The starting design was an antibody Fv, modelled against a mostly helical patch of an OsmC-like protein from Agaricomycetes. All structures and binding effects here were predicted by computer, and none was measured.

Target: MTLENHKYTAHATARGQGRNGEVKSNDDEGLTLRLAMPQSLGGEGDGQNPEKLFAMGYAACLLSAIQMVSNQFGKTSEAKNAVVHTQVHLGKPKDADGFALEVEIQVEGVDQELIDAGHKACPYSRALAHGAVVKVTKKD

Starting design: VH: QVQLVQSGAEVKKPGSSVKVSCKASGGTLSPYNVSWVRQAPGQGLEWMGGILVLFDLPNYAQKFQGRVTITADESTSTAYMELSSLRSEDTAVYYCARGILKGWFAIGFDIWGQGTMVTVSS VL: DIQMTQSPSTLSASVGDRVTITCRASQSIDDDLAWYQQKPGKAPKLLIYKASTLQSGVPSRFSGSGSGTEFTLTISSLQPDDFATYYCQQYYNSPYTFGGGTKVEIK

Structure prediction before any mutation:
Amino acid sequence: MTLENHKYTAHATARGQGRNGEVKSNDDEGLTLRLAMPQSLGGEGDGQNPEKLFAMGYAACLLSAIQMVSNQFGKTSEAKNAVVHTQVHLGKPKDADGFALEVEIQVEGVDQELIDAGHKACPYSRALAHGAVVKVTKKD
Amino acid sequence: QVQLVQSGAEVKKPGSSVKVSCKASGGTLSPYNVSWVRQAPGQGLEWMGGILVLFDLPNYAQKFQGRVTITADESTSTAYMELSSLRSEDTAVYYCARGILKGWFAIGFDIWGQGTMVTVSS
Amino acid sequence: DIQMTQSPSTLSASVGDRVTITCRASQSIDDDLAWYQQKPGKAPKLLIYKASTLQSGVPSRFSGSGSGTEFTLTISSLQPDDFATYYCQQYYNSPYTFGGGTKVEIK
């Protein structure tokens, strides 16, 4: 999907090597997280990783989308108490080299109609289903 | 210091439509809900619907579904309410109101327009 | 839809009186309730939100209480500026309905 305009932009930087890497938000209320490989992949398991961050971002985004559309269904009271559970799986794809992701999501506190509407409106769901514009260039 | 300024009074015939504007001055509408509330002469307040301005996402009370259209133009900080198929029962003062948001939920209307009288008569 | 019932519909009082207005919801709305003041020919003015939180710039003689289905607006010592009509509104679930209003008149 292509955007008409940018309503909000978050900035992040990742640096460092191996078990001592970090990721941080470059904004005023910035977040800094130490990275470590999970034990199942041979790491210390004592830090954060891209799959956790993606799962957290997706859970927050989908919850927000469900709540946003709940007005149109007269279900704002239920949506205020909804809980989104995400599982992000990292594994080897059958038809390609390297690694890929799969996602499972369960939602408490609202019916399937509202879940489906929130899923359709969610930017993460849209990016996964239809793609997003990604530009990757060298920074001098 | 934010004010909502509405368009002027209208006199309409039954079966026609009216479009009322609501412009923010001294601020913007984008991070807010803008709702429309009407009040018939000598009567109470009735919520008609609203819009999440940032995403152009309206919602309507079922009573008005199919007759009301609520829109917003971020570039001009103006919201609009259009009511079609007018009847004499639609004679009222129409207010726009800014809703403070917690998440995507309005928690009260802290700024109101001055109101627009719409009279529907033959 | 959630129905909001205000009582009384009209109230006569003197300057200095303690005034109490009641609002009842047809189902629990937790504390998702606002109170507004409206004078003739004017737009409503927000007084209280979340049942008991005073809006900035509103005099402290106004207070709100309640949760669930029963809510109260109290004016501790009525002033001449307080003769008006008062409305409650729930924002627990859309559509966001108002009570029928309570007109406070000079005795």

With each chain numbered sequentially, the site ran mainly from target Ser64 to Lys80. VH CDR2 lay against target Met68, Asn71 and Gln72, while Trp104 and Phe105 of VH CDR3 rested on the helices. VL CDR3 made hydrogen bonds between target Asn71 and Lys80. Salt bridges joined VH Glu74 to target Lys7 and VL Asp32 to target Lys80.

## Round 1: VH 58 and 105

Changing VH Pro58 to Thr and VH Phe105 to Ser was predicted to weaken binding relative to the start, which remained the reference (the best design so far). Pro58 had only grazed target Gln72, whereas Phe105 had packed against target Gln67, Thr76, Ala79 and Lys80. Losing the aromatic ring seemed the likelier cause, but the substitutions came together and the variant had no reliable pose.

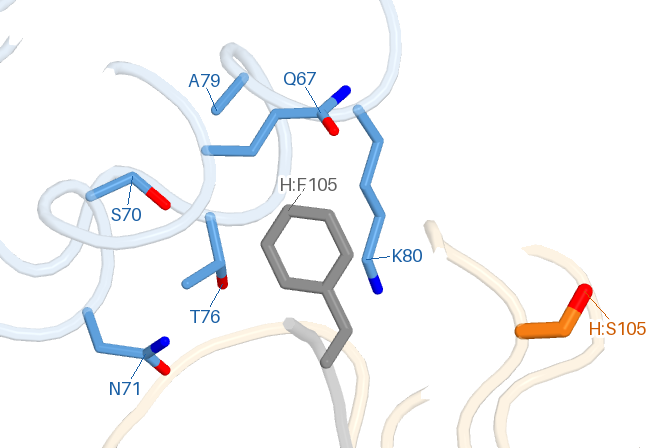
VH Phe105 (gray) to Ser (orange), overlaid on the reference pose, with target residues including Gln67, Thr76 and Lys80 in blue. Dashes in these pictures mark polar contacts in a single prediction; the discussion ignores those that don't recur across predictions.

## Round 2: VL 96

VL Tyr96 to Gln was predicted to diminish binding. The tyrosine had hydrogen-bonded to target Asn71. A shorter glutamine may not have reached as far, though its contacts could not be modelled with confidence.

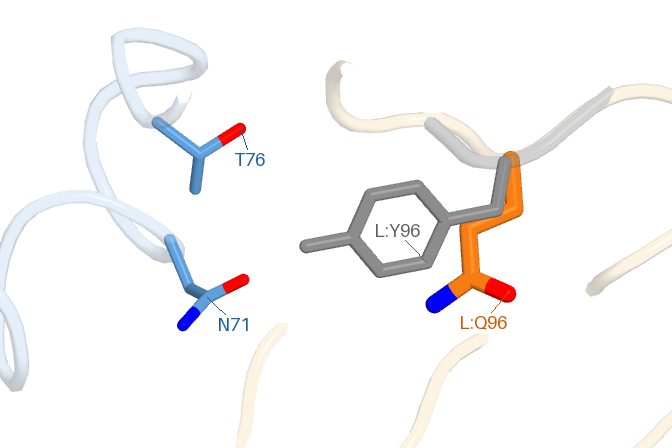
VL Tyr96 to Gln, overlaid on the reference pose, near target Asn71 and Thr76.

## Round 3: VL 94 and 96

Together, VL Ser94 to Ala and VL Tyr96 to Lys were predicted to be harmful. Both removed hydroxyls that had bonded to target Asn71, the serine's to its backbone. Either loss, or the new charge, could have mattered, but the variant's placement was uncertain.

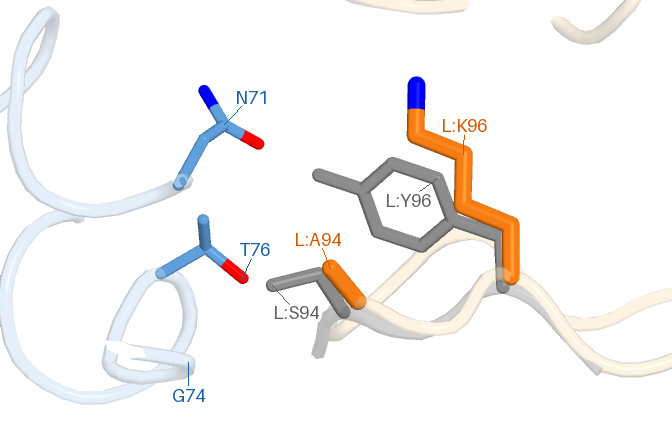
VL Ser94 to Ala and Tyr96 to Lys, overlaid on the reference pose, near target Asn71, Gly74 and Thr76.

## Round 4: VH 59

VH Asn59 to His was predicted to strengthen binding and entered the reference. Both residues lay against target Asn71 and Gln72, so the contacts offered no clear explanation. The broader imidazole ring may have covered them better.

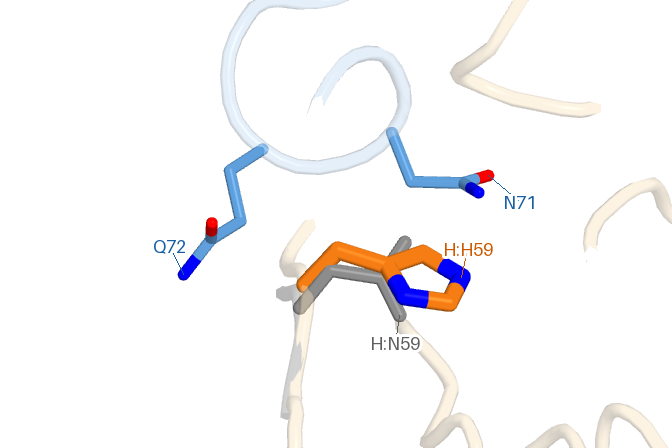
VH Asn59 to His beside target Asn71 and Gln72.

## Round 5: VH 104 and VL 94

Pairing VH Trp104 to Met with VL Ser94 to Thr was predicted to boost binding greatly, and both were kept. In the reference, tryptophan had packed against target Ser64 and Met68. Methionine met Gln67 and Met68, retaining the backbone hydrogen bond to target Asn71. Thr94 preserved serine's bonds to target Asn71 and Thr76, while VL Tyr96 lost its bond to Asn71.

Flexible methionine may have fitted the helix better, or branched threonine may have steadied its loop. Neither was tested alone.

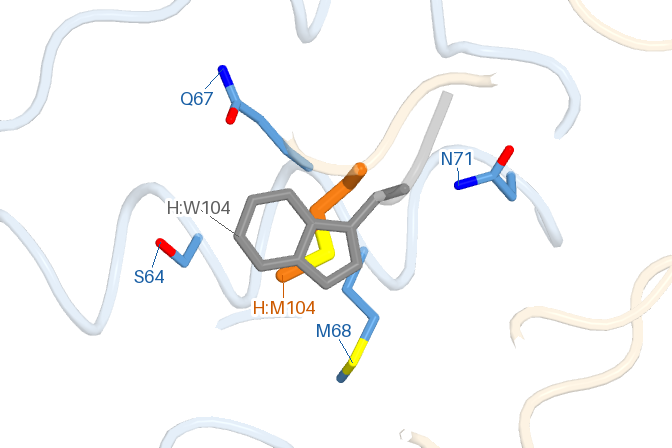
VH Trp104 to Met among target Ser64, Gln67, Met68 and Asn71.

## Round 6: VL 93 and 94

VL Asn93 to Leu, with VL Thr94 to Ser, was predicted to weaken binding sharply. Asn93 had hydrogen-bonded to the backbone of target Gly74, Thr76 and Ser77, and to the latter two side chains. Leucine's side chain could supply no such bonds, a plausible cause, but no dependable pose emerged and the return to serine may have contributed.

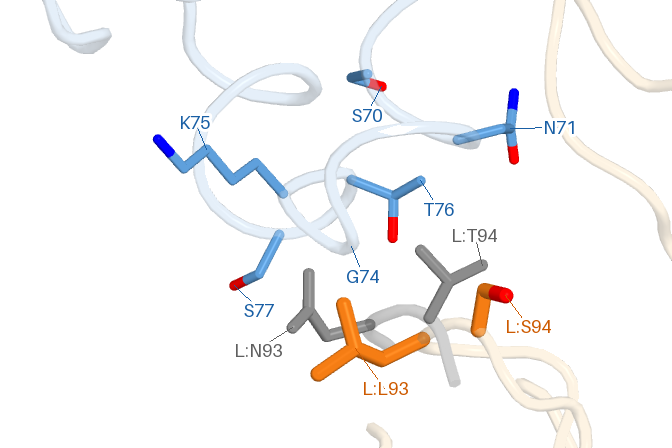
VL Asn93 to Leu and Thr94 to Ser near target Asn71, Gly74, Thr76 and Ser77.

## Round 7: VL 93

On its own, VL Asn93 to Tyr was predicted to be very harmful. Tyrosine still touched target Ser77 but made none of asparagine's hydrogen bonds, and neighbouring VL Thr94 lost its bond to the backbone of target Asn71. A compact amide, able to donate and accept bonds, apparently suited this spot better than a bulky ring.

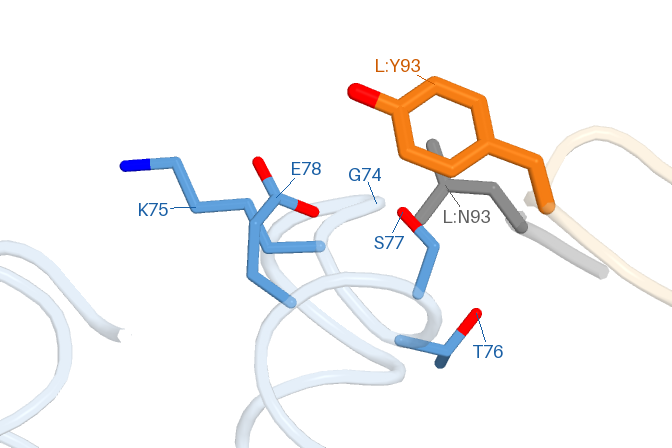
VL Asn93 to Tyr beside target Gly74 through Glu78.

## Round 8: VH 57

Changing VH Leu57 to Tyr was predicted to be helpful, giving a new reference. Tyrosine kept leucine's contacts with target Met68 and Gln72 and also reached Val69. Target Gln72 traded a hydrogen bond with the VH Pro58 backbone for bonds with the VH Tyr60 backbone and VH Gln65. Wider packing and the rearranged bonds may both have contributed.

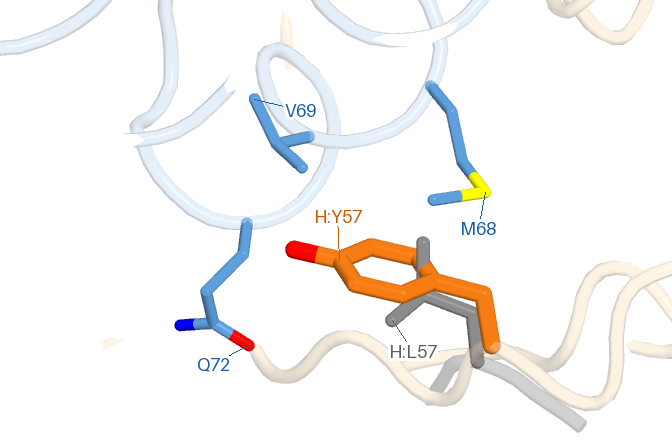
VH Leu57 to Tyr against target Met68, Val69 and Gln72.

## Round 9: VL 53

VL Thr53 to Ser was predicted to be harmless, with no clear gain, and was not kept. Neither residue at this CDR2 position held a steady contact with the target, which probably explained the indifference.

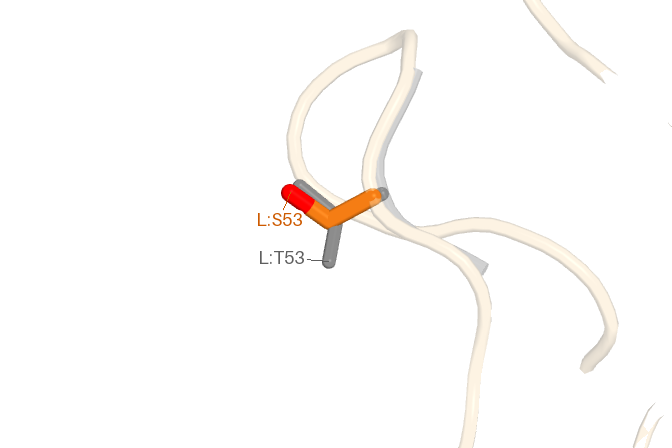
VL Thr53 to Ser, with no target residue near enough to draw.

## Round 10: VH 57 and VL 93

Combining VH Tyr57 to Lys with VL Asn93 to Arg was predicted to diminish binding greatly. Lysine kept contact with target Met68 but lost Val69 and Gln72. Arginine still bonded to target Gly74 and Ser77 and added a salt bridge to Glu78, but lost the bonds to Thr76 and the Ser77 backbone. The new charge pair seemingly could not offset the combined losses.

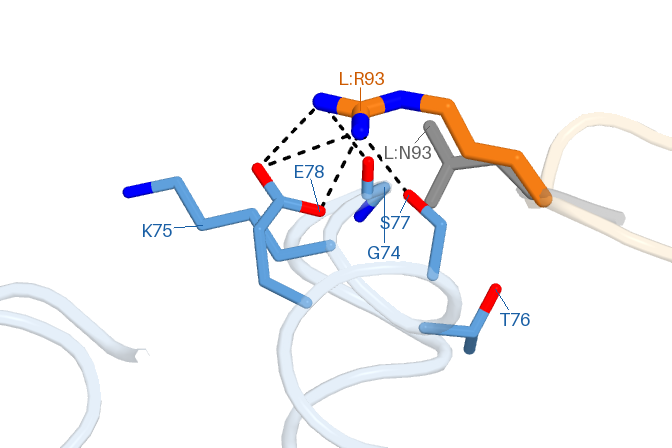
VL Asn93 to Arg beside target Gly74 through Glu78.

## Round 11: VH 105

VH Phe105 to Gly was predicted to weaken binding severely. Packing against target Gln67, Thr76, Ala79 and Lys80 gave way to a glancing contact with Asn71, and VL Asn93 lost a bond to target Ser77. Glycine probably left a gap and may also have loosened the loop.

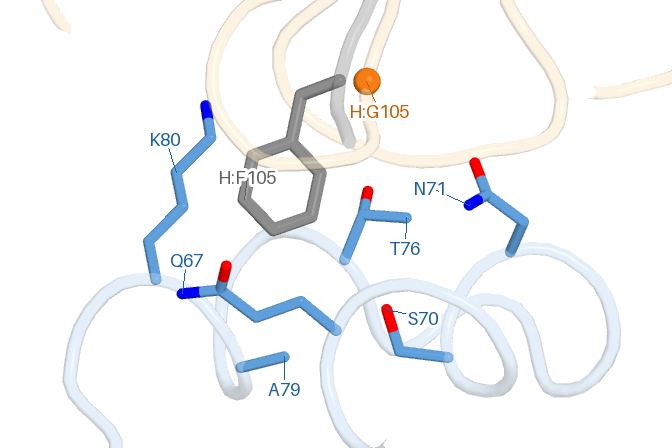
VH Phe105 to Gly near target Gln67, Asn71, Thr76, Ala79 and Lys80.

## Round 12: VH 52

The substitution of VH Leu52 to Tyr, in CDR2, was predicted to be harmful. Leucine had rested on target Met68, whereas tyrosine touched and hydrogen-bonded to Asn71. VH Tyr57 gained a bond to the target Val69 backbone but stopped packing against Gln72. The lost packing may have outweighed the new bonds, whose polar groups must first give up water.

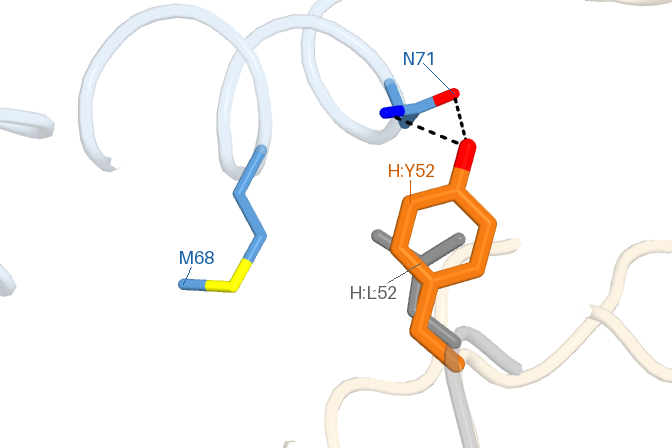
VH Leu52 to Tyr beside target Met68 and Asn71.

## Round 13: VL 92

VL Tyr92 to Ser was predicted to leave binding about unchanged, and the reference stood. This residue's backbone bonds to target Thr76 and Lys80 survived. Packing against target Ser77 gave way to a bond between backbones, while VL Asn93 lost a bond to Ser77. The position appeared to work mainly through its backbone.

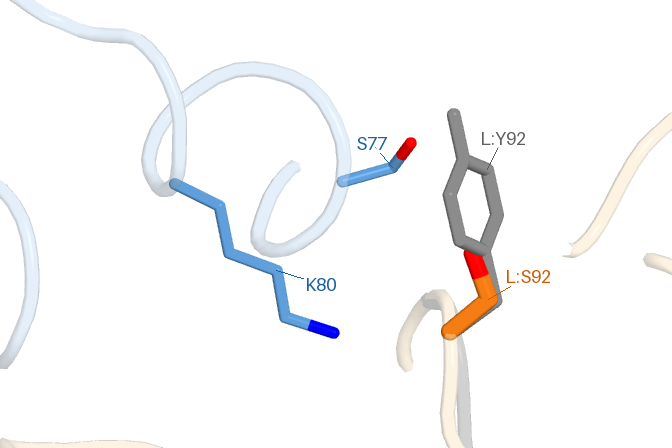
VL Tyr92 to Ser near target Ser77 and Lys80.

## Round 14: VH 57 and 105

VH Tyr57 to Thr and VH Phe105 to His were jointly predicted to be very harmful. The new contacts could not be assigned reliably. Threonine was probably too short to span target Met68, Val69 and Gln72, and histidine perhaps too polar to replace phenylalanine against target Thr76 and Ala79, but their effects could not be separated.

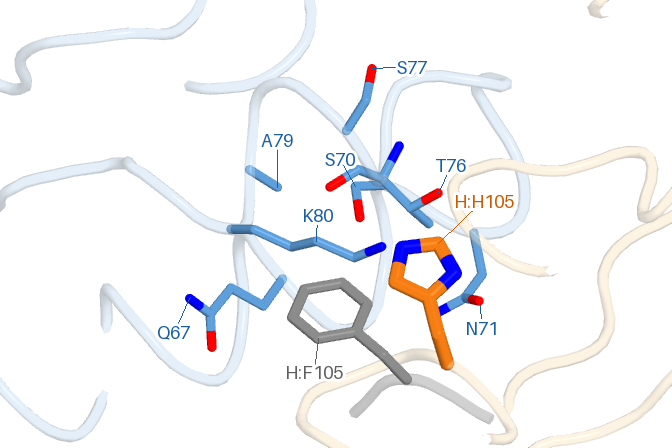
VH Phe105 to His, overlaid on the reference pose, near target Gln67, Thr76, Ala79 and Lys80.

## Round 15: VH 57 and VL 93

VH Tyr57 to Leu, alongside VL Asn93 to Arg, was predicted to diminish binding. Leucine lost contact with target Val69, and target Gln72 bonded to VH Pro58 again in place of Tyr60 and Gln65. Arginine merely lay against target Ser77, without asparagine's hydrogen bonds. The setback was milder than in round 10, suggesting that leucine suited VH 57 better than lysine did.

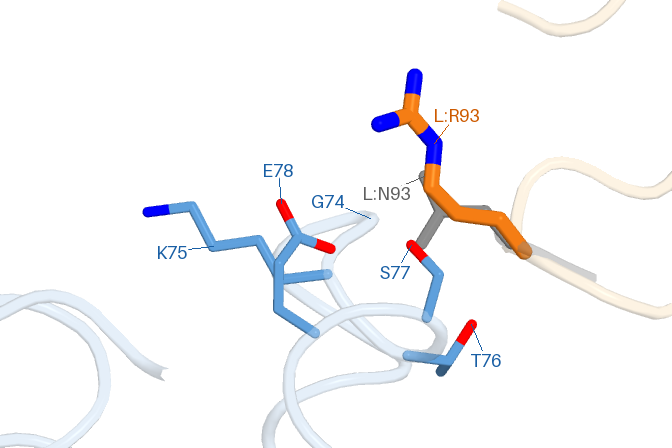
VL Asn93 to Arg near target Gly74, Thr76, Ser77 and Glu78.

## The final design and its lessons

The best design came from round 8 and was predicted to bind far more strongly than the start. It carried VH Leu57 to Tyr, VH Asn59 to His, VH Trp104 to Met and VL Ser94 to Thr.

Final design: VH: QVQLVQSGAEVKKPGSSVKVSCKASGGTLSPYNVSWVRQAPGQGLEWMGGILVLFDYPHYAQKFQGRVTITADESTSTAYMELSSLRSEDTAVYYCARGILKGMFAIGFDIWGQGTMVTVSS VL: DIQMTQSPSTLSASVGDRVTITCRASQSIDDDLAWYQQKPGKAPKLLIYKASTLQSGVPSRFSGSGSGTEFTLTISSLQPDDFATYYCQQYYNTPYTFGGGTKVEIK

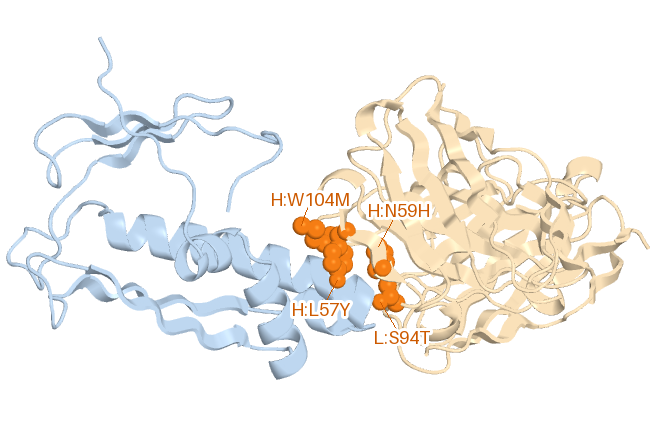
The final complex, with the target pale blue, the binder pale orange and the substituted side chains as orange spheres.

From VH, the predictions favored broad packing on the target's helices: tyrosine at 57 across Met68, Val69 and Gln72, histidine at 59 against Asn71 and Gln72, leucine at 52 on Met68, and a nonpolar phenylalanine ring at 105 among Gln67, Thr76, Ala79 and Lys80. Flexible methionine at VH 104 was favored together with threonine at VL 94.

From VL, they favored hydrogen bonding, especially a compact asparagine at 93 facing target Gly74, Thr76 and Ser77. Tyrosine was preferred to glutamine at VL 96, while VL 53 and 92 tolerated serine. The salt bridges to target Lys7 and Lys80 persisted but went untested. The predictions argued against stripping the ring from VH 105, putting bulky residues at VL 93, or giving up established contacts for a new hydrogen bond or salt bridge.